# A minibinder against a SnoaL-like domain from Actinoalloteichus

The binder covered a mixed surface of this SnoaL-like domain: strands and loops bearing aromatic and charged side chains, and part of a helix. The 93-residue starting design lay across it with its third and fourth helices, while its first two helices met the target's N-terminal region.

Target sequence: MTGRPMWTLPLTLLLAAGTLAGCTGATDAAPDRGGSAESGPGDASESPDDGAAADVAAPAAAYVTAVAEGDLDGLVDAFDPDGEVIDVTRRIAGHDAIRAWADREVIGGSLAVLEVMPTSDGQELLVHWAPAGSDGWQARYRFTFESDRIAVADLQYA

Starting binder: SEEEMKEIIEKLREILENEGKDEAMEYIRDEFKEHYPDEELDEIYDQAFEDLKEILEDYLDDEDPDDEEFEKNISNFLKKLKWRLKRVEEEQQ

Computed backbone of the complex, before any changes:
């Protein structure tokens, strides 16, 4: 047995990892045609999942909104100055590190909130996260809140 | 592709069960290094290995592991690692 399946075809792997096919629904038949969101309420047309977003507590909502708007300053400002991100196992602590991480790995992506669950010290979101150019994956973001800001954003695979 | 992902996951599980965690991690490193060999990417590999190690250890430590959850976690890990490696390569052009 060669032990080398089709992994040696990097172009194919690129297509598999970057396709739009299945992560956000099979068809684009829905909302773009509804372009009625021009009236411009405060959060018009940025999230494909409006219902779940309504239950997101304000500090986590600032994060979600910042991602939707591509707002790096807003994303960083959602965190306490001593706040941190835990990206699976990687600890990213403080505004400077969070800014560098978000600029490289978050801004430009798509974040859809699928479920909202309260926790004793914050809120946990089931999300679909798709960094720029990817069809993404589901993840669990557990936000710990302190003084109306995010103290910890613990980002795990779902 | 999805089929390539399934084949990698199937091979990874076989190595994990027959040879162990370190050999499974080396298999993934070798597969990705074949396509993303740049030494400037080594820090990303090292960080990703900690994520992979956690997935493999959880699978091995569970007396009744959930194969579907394992495959999902590995699939998501592989997608994220590939995205990170590709992102840095594009910045270094």
């Amino acid at each position: 047995m060669t032990g080398r399946p089709m992994w040696t075809l990097p172009l194919t792997l690129l297509l598999a990892a970057g396709t739009l096919a299945g992560c956000t629904g099979a068809t684009d038949a829905a909302p773009d045609r509804g372009g009625s969101a021009e009236s411009g309420p405060g959060d018009a047309s940025e999230s494909p999942d409006d219902g779940a977003a309504a239950d997101v507590a304000a500090p986590a909502a600032a994060y979600v909104t910042a991602v939707a708007e591509g707002d790096l300053d807003g994303l960083v400002d959602a965190f306490d100055p001593d706040g941190e991100v835990i990206d699976v196992t990687r600890r990213i602590a403080g505004h400077d590190a969070i800014r560098a991480w978000a600029d490289r790995e978050v801004i430009g992506g798509s974040l859809a909130v699928l479920e909202v669950m309260p926790t004793s010290d914050g809120q946990e979101l089931l999300v679909h996260w798709a960094p720029a150019g990817s069809d993404g994956w589901q993840a669990r973001y557990r936000f710990t809140f302190e003084s109306d800001r995010i103290a910890v954003a613990d980002l795990q695979y779902a | 592709s999805e089929e390539e992902m399934k084949e990698i996951i199937e091979k990874l599980r076989e190595i994990l069960e027959n040879e162990g965690k370190d050999e499974a991690m080396e298999y993934i490193r070798d597969e990705f290094k074949e396509h993303y060999p740049d030494e400037e990417l080594d820090e990303i590999y090292d960080q990703a290995f900690e994520d992979l190690k956690e997935i493999l250890e959880d699978y091995l430590d569970d007396e009744d592991p959930d194969d579907e959850e394992f495959e999902k976690n590995i699939s998501n890990f592989l997608k994220k690692l590939k995205w990170r490696l590709k992102r840095v390569e594009e910045e270094q052009q």

All structures and effects on binding were predicted computationally, and none was measured. Each variant carried binder replacements and was compared with the reference, the best design up to that point.

## Glu2Lys, Lys11Glu and Lys80His

With these replacements the modelled interface improved. Positions 2 and 11 made no lasting target contact before or after. On helix 4, Lys80 had paired with the target's Asp87 but sat near its positively charged Arg90. His80 gave up that salt bridge, kept packing against the target's Trp137, and added packing and a hydrogen bond with its Tyr157.

A compact, largely neutral ring plausibly suited this spot, although His80 was not tested alone. The binder's Glu31 lost a hydrogen bond and Glu50 some packing. This variant became the reference.

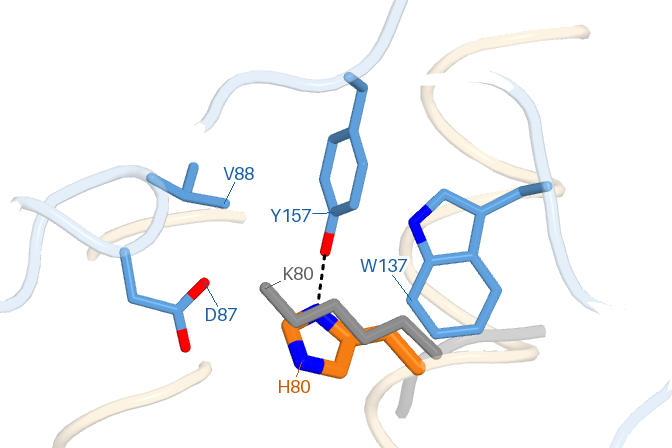
Lys80His near the target's Asp87, Trp137 and Tyr157, with the old side chain gray, the new one orange and target residues blue. Throughout, dashed lines are the polar contacts of just the one model drawn; the text counts only contacts that most of the models share.

## Glu4Met, Gln47His and Ile55Trp

The modelled interface deteriorated sharply. Met4 kept contact with the target's Leu13 but lost Pro10, His47 rested against the target's Arg90, and Trp55 met its Tyr157 as isoleucine had. Tryptophan may have been too bulky, but the contacts revealed no clear cause.

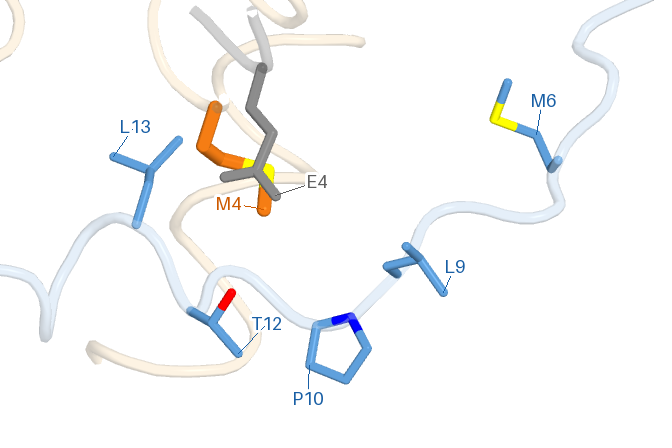
Glu4Met beside the target's Met6, Pro10 and Leu13.

## Glu7Leu, Glu54Tyr and Ile55Met

This combination left the modelled interface essentially unchanged. The binder shifted, with Leu7 reaching the target's Met6 and Asn73 its Tyr157. On helix 3, Tyr54 and Met55 kept their predecessors' target partners, Thr89 and Tyr157 respectively. The added contacts brought no net benefit.

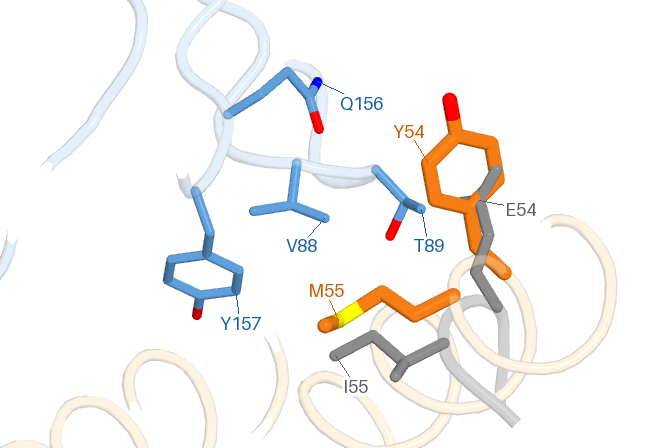
Glu54Tyr and Ile55Met near the target's Val88, Thr89 and Tyr157.

## Glu4Ala, Tyr27Gly and His80Phe

A large deterioration of the modelled interface followed, and the binder could not be placed reliably. Phenylalanine cannot make His80's hydrogen bond to the target's Tyr157, and glycine may have destabilized helix 2. Ala4 also removed a side chain that had met the target's Pro10 and Leu13. These effects could not be separated.

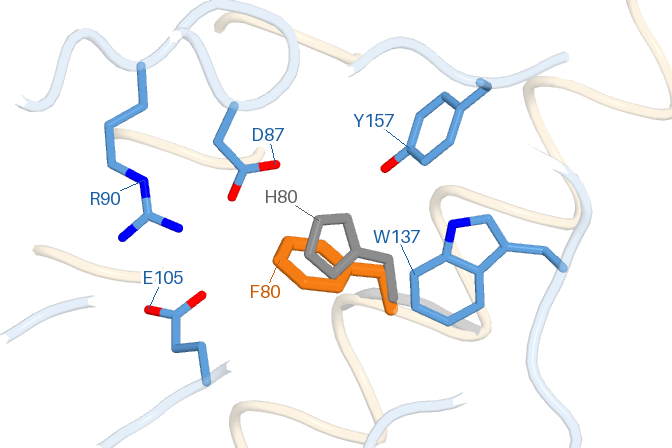
His80Phe, with the variant overlaid on the earlier pose, near the target's Trp137 and Tyr157.

## Glu7Val

The modelled interface held about level. The binder moved, but neither side chain at this helix 1 position made a lasting target contact.

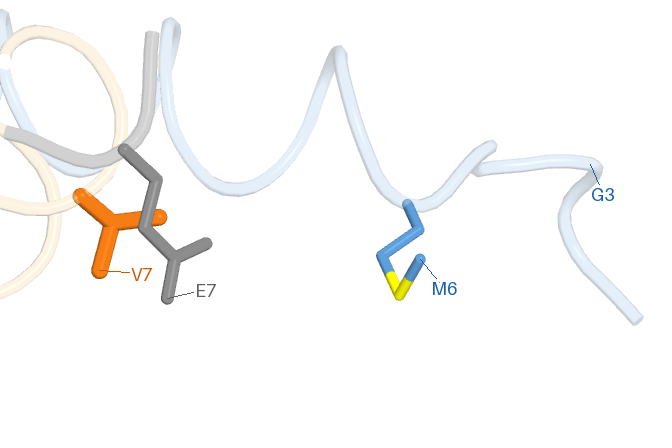
Glu7Val near the target's Gly3 and Met6.

## Glu7Ala, Glu14Arg and Tyr27Asn

Here the modelled interface deteriorated greatly. None of these positions had a persistent target contact before or after, and the binder's Gln47 gained a hydrogen bond to the target's Thr89 in a shifted pose. The contacts did not explain the loss. Tyr27 may support the binder's own fold, since both variants replacing it fared poorly, though neither isolated it.

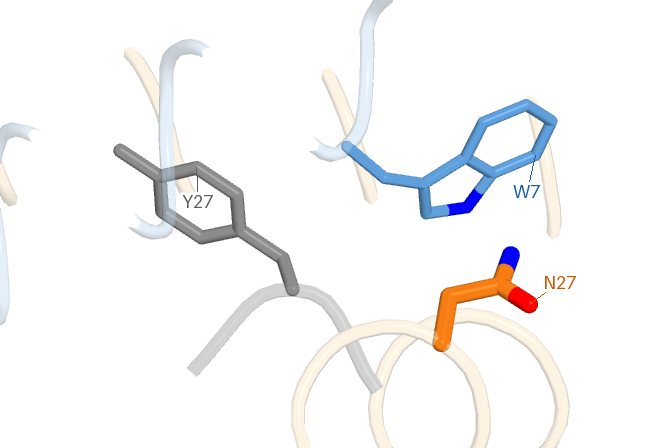
Tyr27Asn near the target's Trp7, with the old binder overlaid on the new pose.

## Glu14Met

This replacement made little difference to the modelled interface. The pose changed, but methionine, like glutamate, found no regular partner on the target.

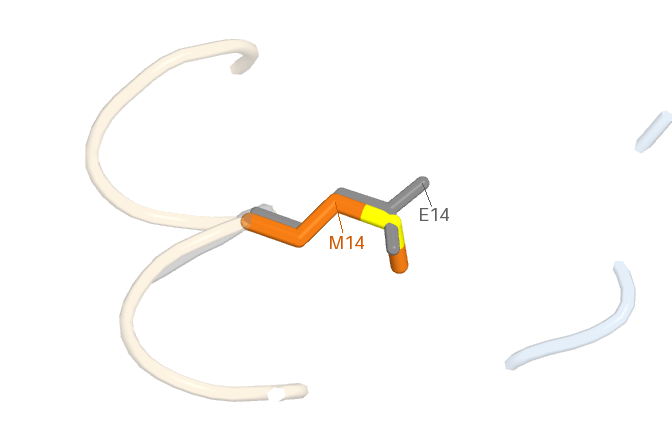
Glu14Met, with the old binder overlaid on the new pose and no target residue close enough to draw.

## His35Tyr, Glu50Gln and Trp83His

The modelled interface deteriorated severely, leaving no dependable pose. His35 had met the target's Leu11, and Glu50 had grazed its Thr89. Trp83, on helix 4, had lain against the target's Glu105 and Pro131 and hydrogen-bonded to the Ala132 backbone. Histidine probably could not span that patch, but the accompanying replacements may have contributed.

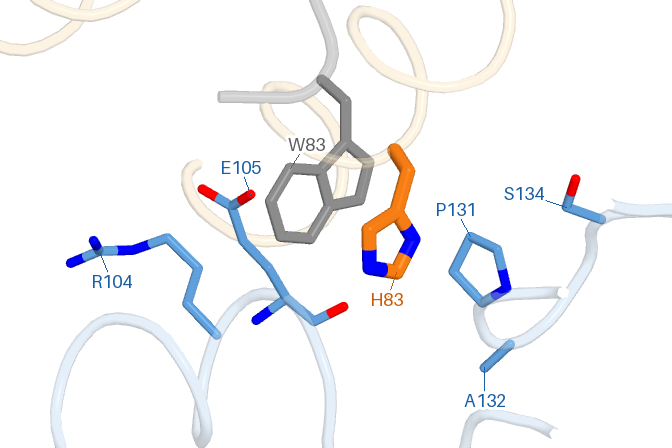
Trp83His among the target's Glu105, Pro131 and Ala132.

## His80Trp

This single replacement made the modelled interface deteriorate drastically, and no trustworthy pose emerged. The larger indole probably could not reproduce histidine's fit against the target's Trp137 and Tyr157, or its hydrogen bond to the latter. An aromatic ring alone was not enough.

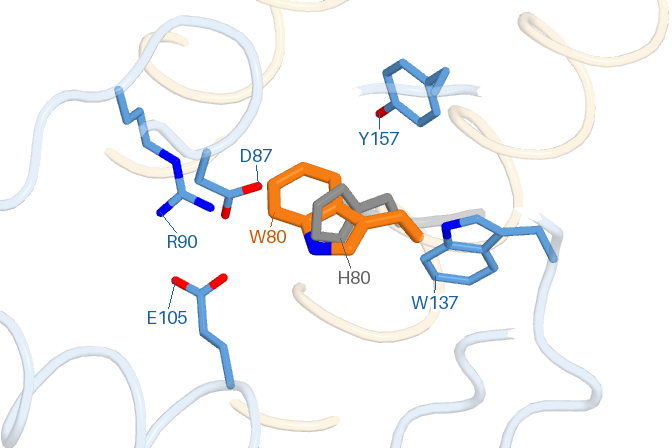
His80Trp beside the target's Arg90, Trp137 and Tyr157.

## Phe32Tyr, Gln47Lys and Lys72Glu

The modelled interface deteriorated. In a shifted pose, Tyr32 lost phenylalanine's contact with the target's Leu11. Lys72 had packed against the target's C-terminal Ala158 and hydrogen-bonded to its backbone, whereas Glu72 only brushed it, perhaps repelled by the terminal carboxylate. The target's Arg90 gained a backbone hydrogen bond with Lys47 and a salt bridge with the binder's Asp51, which did not compensate.

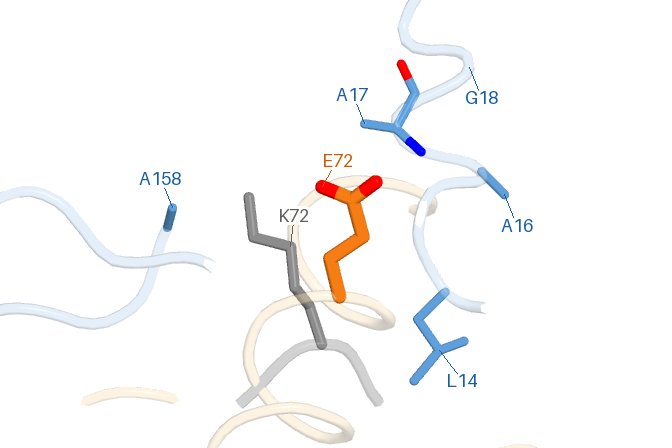
Lys72Glu near the target's Ala16, Ala17 and Ala158.

## Glu31Met, Asp51Asn and Arg87Trp

Together these caused a steep deterioration of the modelled interface. The binder shifted, and Met31 lost glutamate's faint contacts with the target's N-terminal region. On helix 3, Asn51 still packed on the target's Val88 and hydrogen-bonded to Thr89, but lost aspartate's bond to the Thr89 backbone. A carboxylate may grip this loop better than an amide. Trp87 also exchanged a hydrogen bond to the target's Arg104 backbone for packing on Ala132, so the cause remained uncertain.

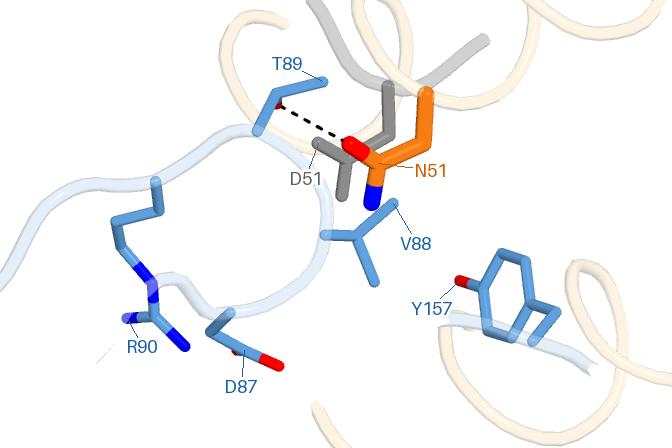
Asp51Asn beside the target's Val88, Thr89 and Arg90.

## Lys79Tyr

On its own, this replacement made the modelled interface deteriorate markedly. Lys79, on helix 4, had packed against the target's Trp137, while tyrosine only skimmed that residue and Ala17. A flexible, positively charged chain may lie along the indole more readily than a rigid ring.

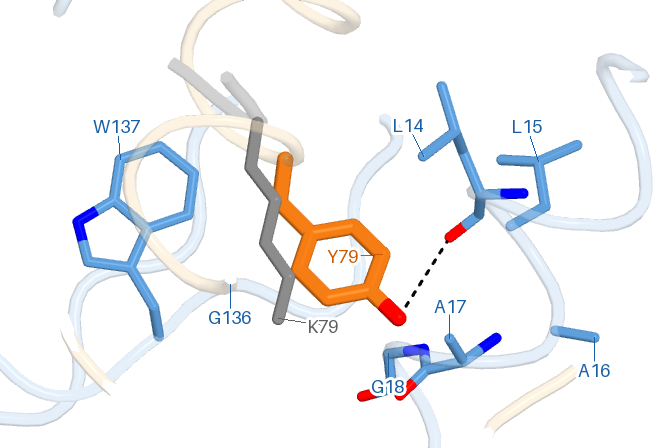
Lys79Tyr near the target's Ala17, Gly136 and Trp137.

## Arg87Glu

The modelled interface was little affected by this charge reversal. The binder shifted and lost Arg87's hydrogen bond to the target's Arg104 backbone, leaving Glu87 lightly touching the target's Ala132. That bond therefore appeared dispensable.

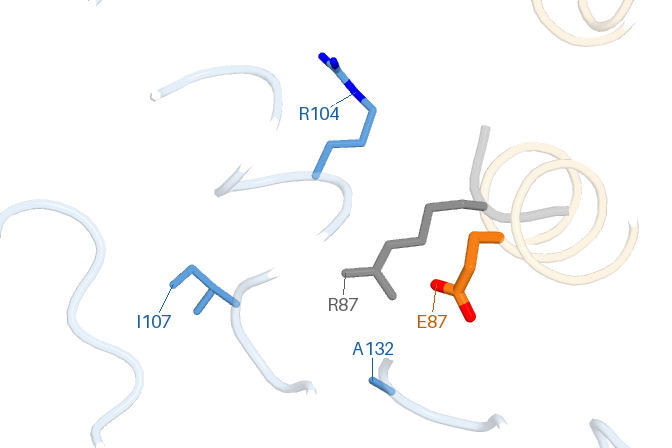
Arg87Glu near the target's Arg104, Ile107 and Ala132.

## Lys86Asn

No appreciable change in the modelled interface resulted. The pose moved, but neither side chain at this helix 4 position engaged the target consistently.

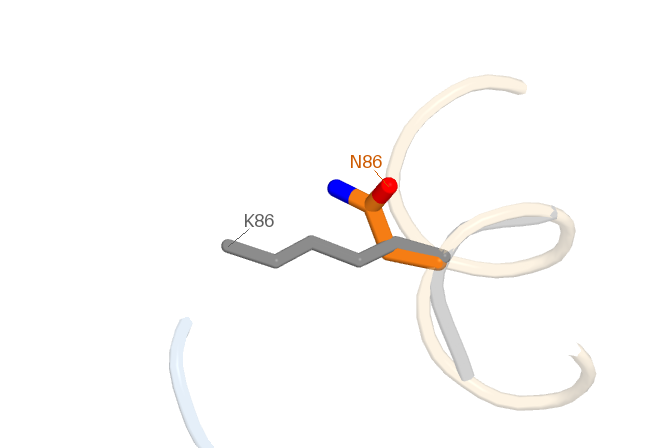
Lys86Asn, with the old binder overlaid on the new pose and no target residue within drawing range.

## Asn76Ala

The modelled interface improved with this replacement. Like asparagine, Ala76 packed against the target's Trp137 and Tyr157. A small, nonpolar, helix-favoring residue probably sat more comfortably against these rings than a polar amide. The binder's Lys79 gained a hydrogen bond to the target's Gly136 backbone, while Lys72 lost its bond to the Ala158 backbone. This variant became the reference.

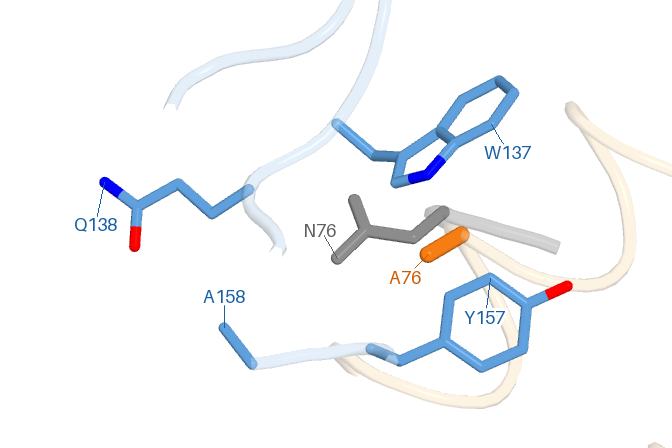
Asn76Ala beside the target's Trp137 and Tyr157.

## The final design and the target's preferences

The best design combined Glu2Lys, Lys11Glu, Asn76Ala and Lys80His. Its modelled interface was confidently placed and greatly improved over the start.

Final binder: SKEEMKEIIEELREILENEGKDEAMEYIRDEFKEHYPDEELDEIYDQAFEDLKEILEDYLDDEDPDDEEFEKNISAFLKHLKWRLKRVEEEQQ

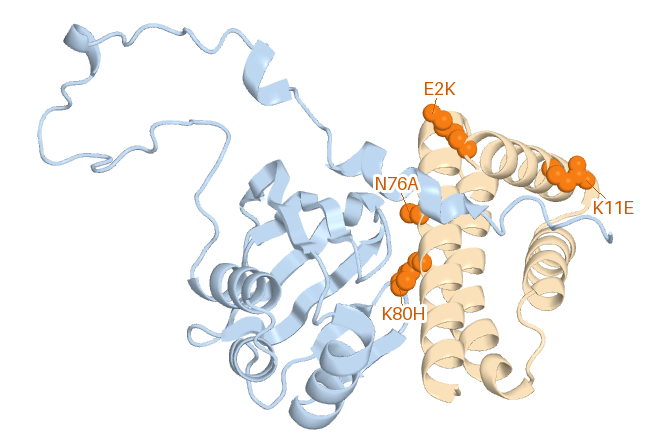
The final complex, with the target pale blue, the binder pale orange and side chains differing from the start as orange spheres.

The predictions favored a close fit of helix 4 against the target's Trp137 and Tyr157. That meant a small nonpolar residue at binder position 76, a compact hydrogen-bonding histidine at 80, and lysine at 79, which in the final model also paired with the target's Asp135. Tryptophan at 80 and tyrosine at 79 were each strongly disfavored.

Less certainly, because they were only replaced in combinations, the predictions favored keeping the binder's Trp83 against the target's Pro131 and Ala132, Asp51 at its Val88–Thr89 loop, Lys72 near its C-terminus, and Tyr27 within helix 2. Binder positions 7, 14, 86 and 87 each tolerated a single replacement without predicted gain.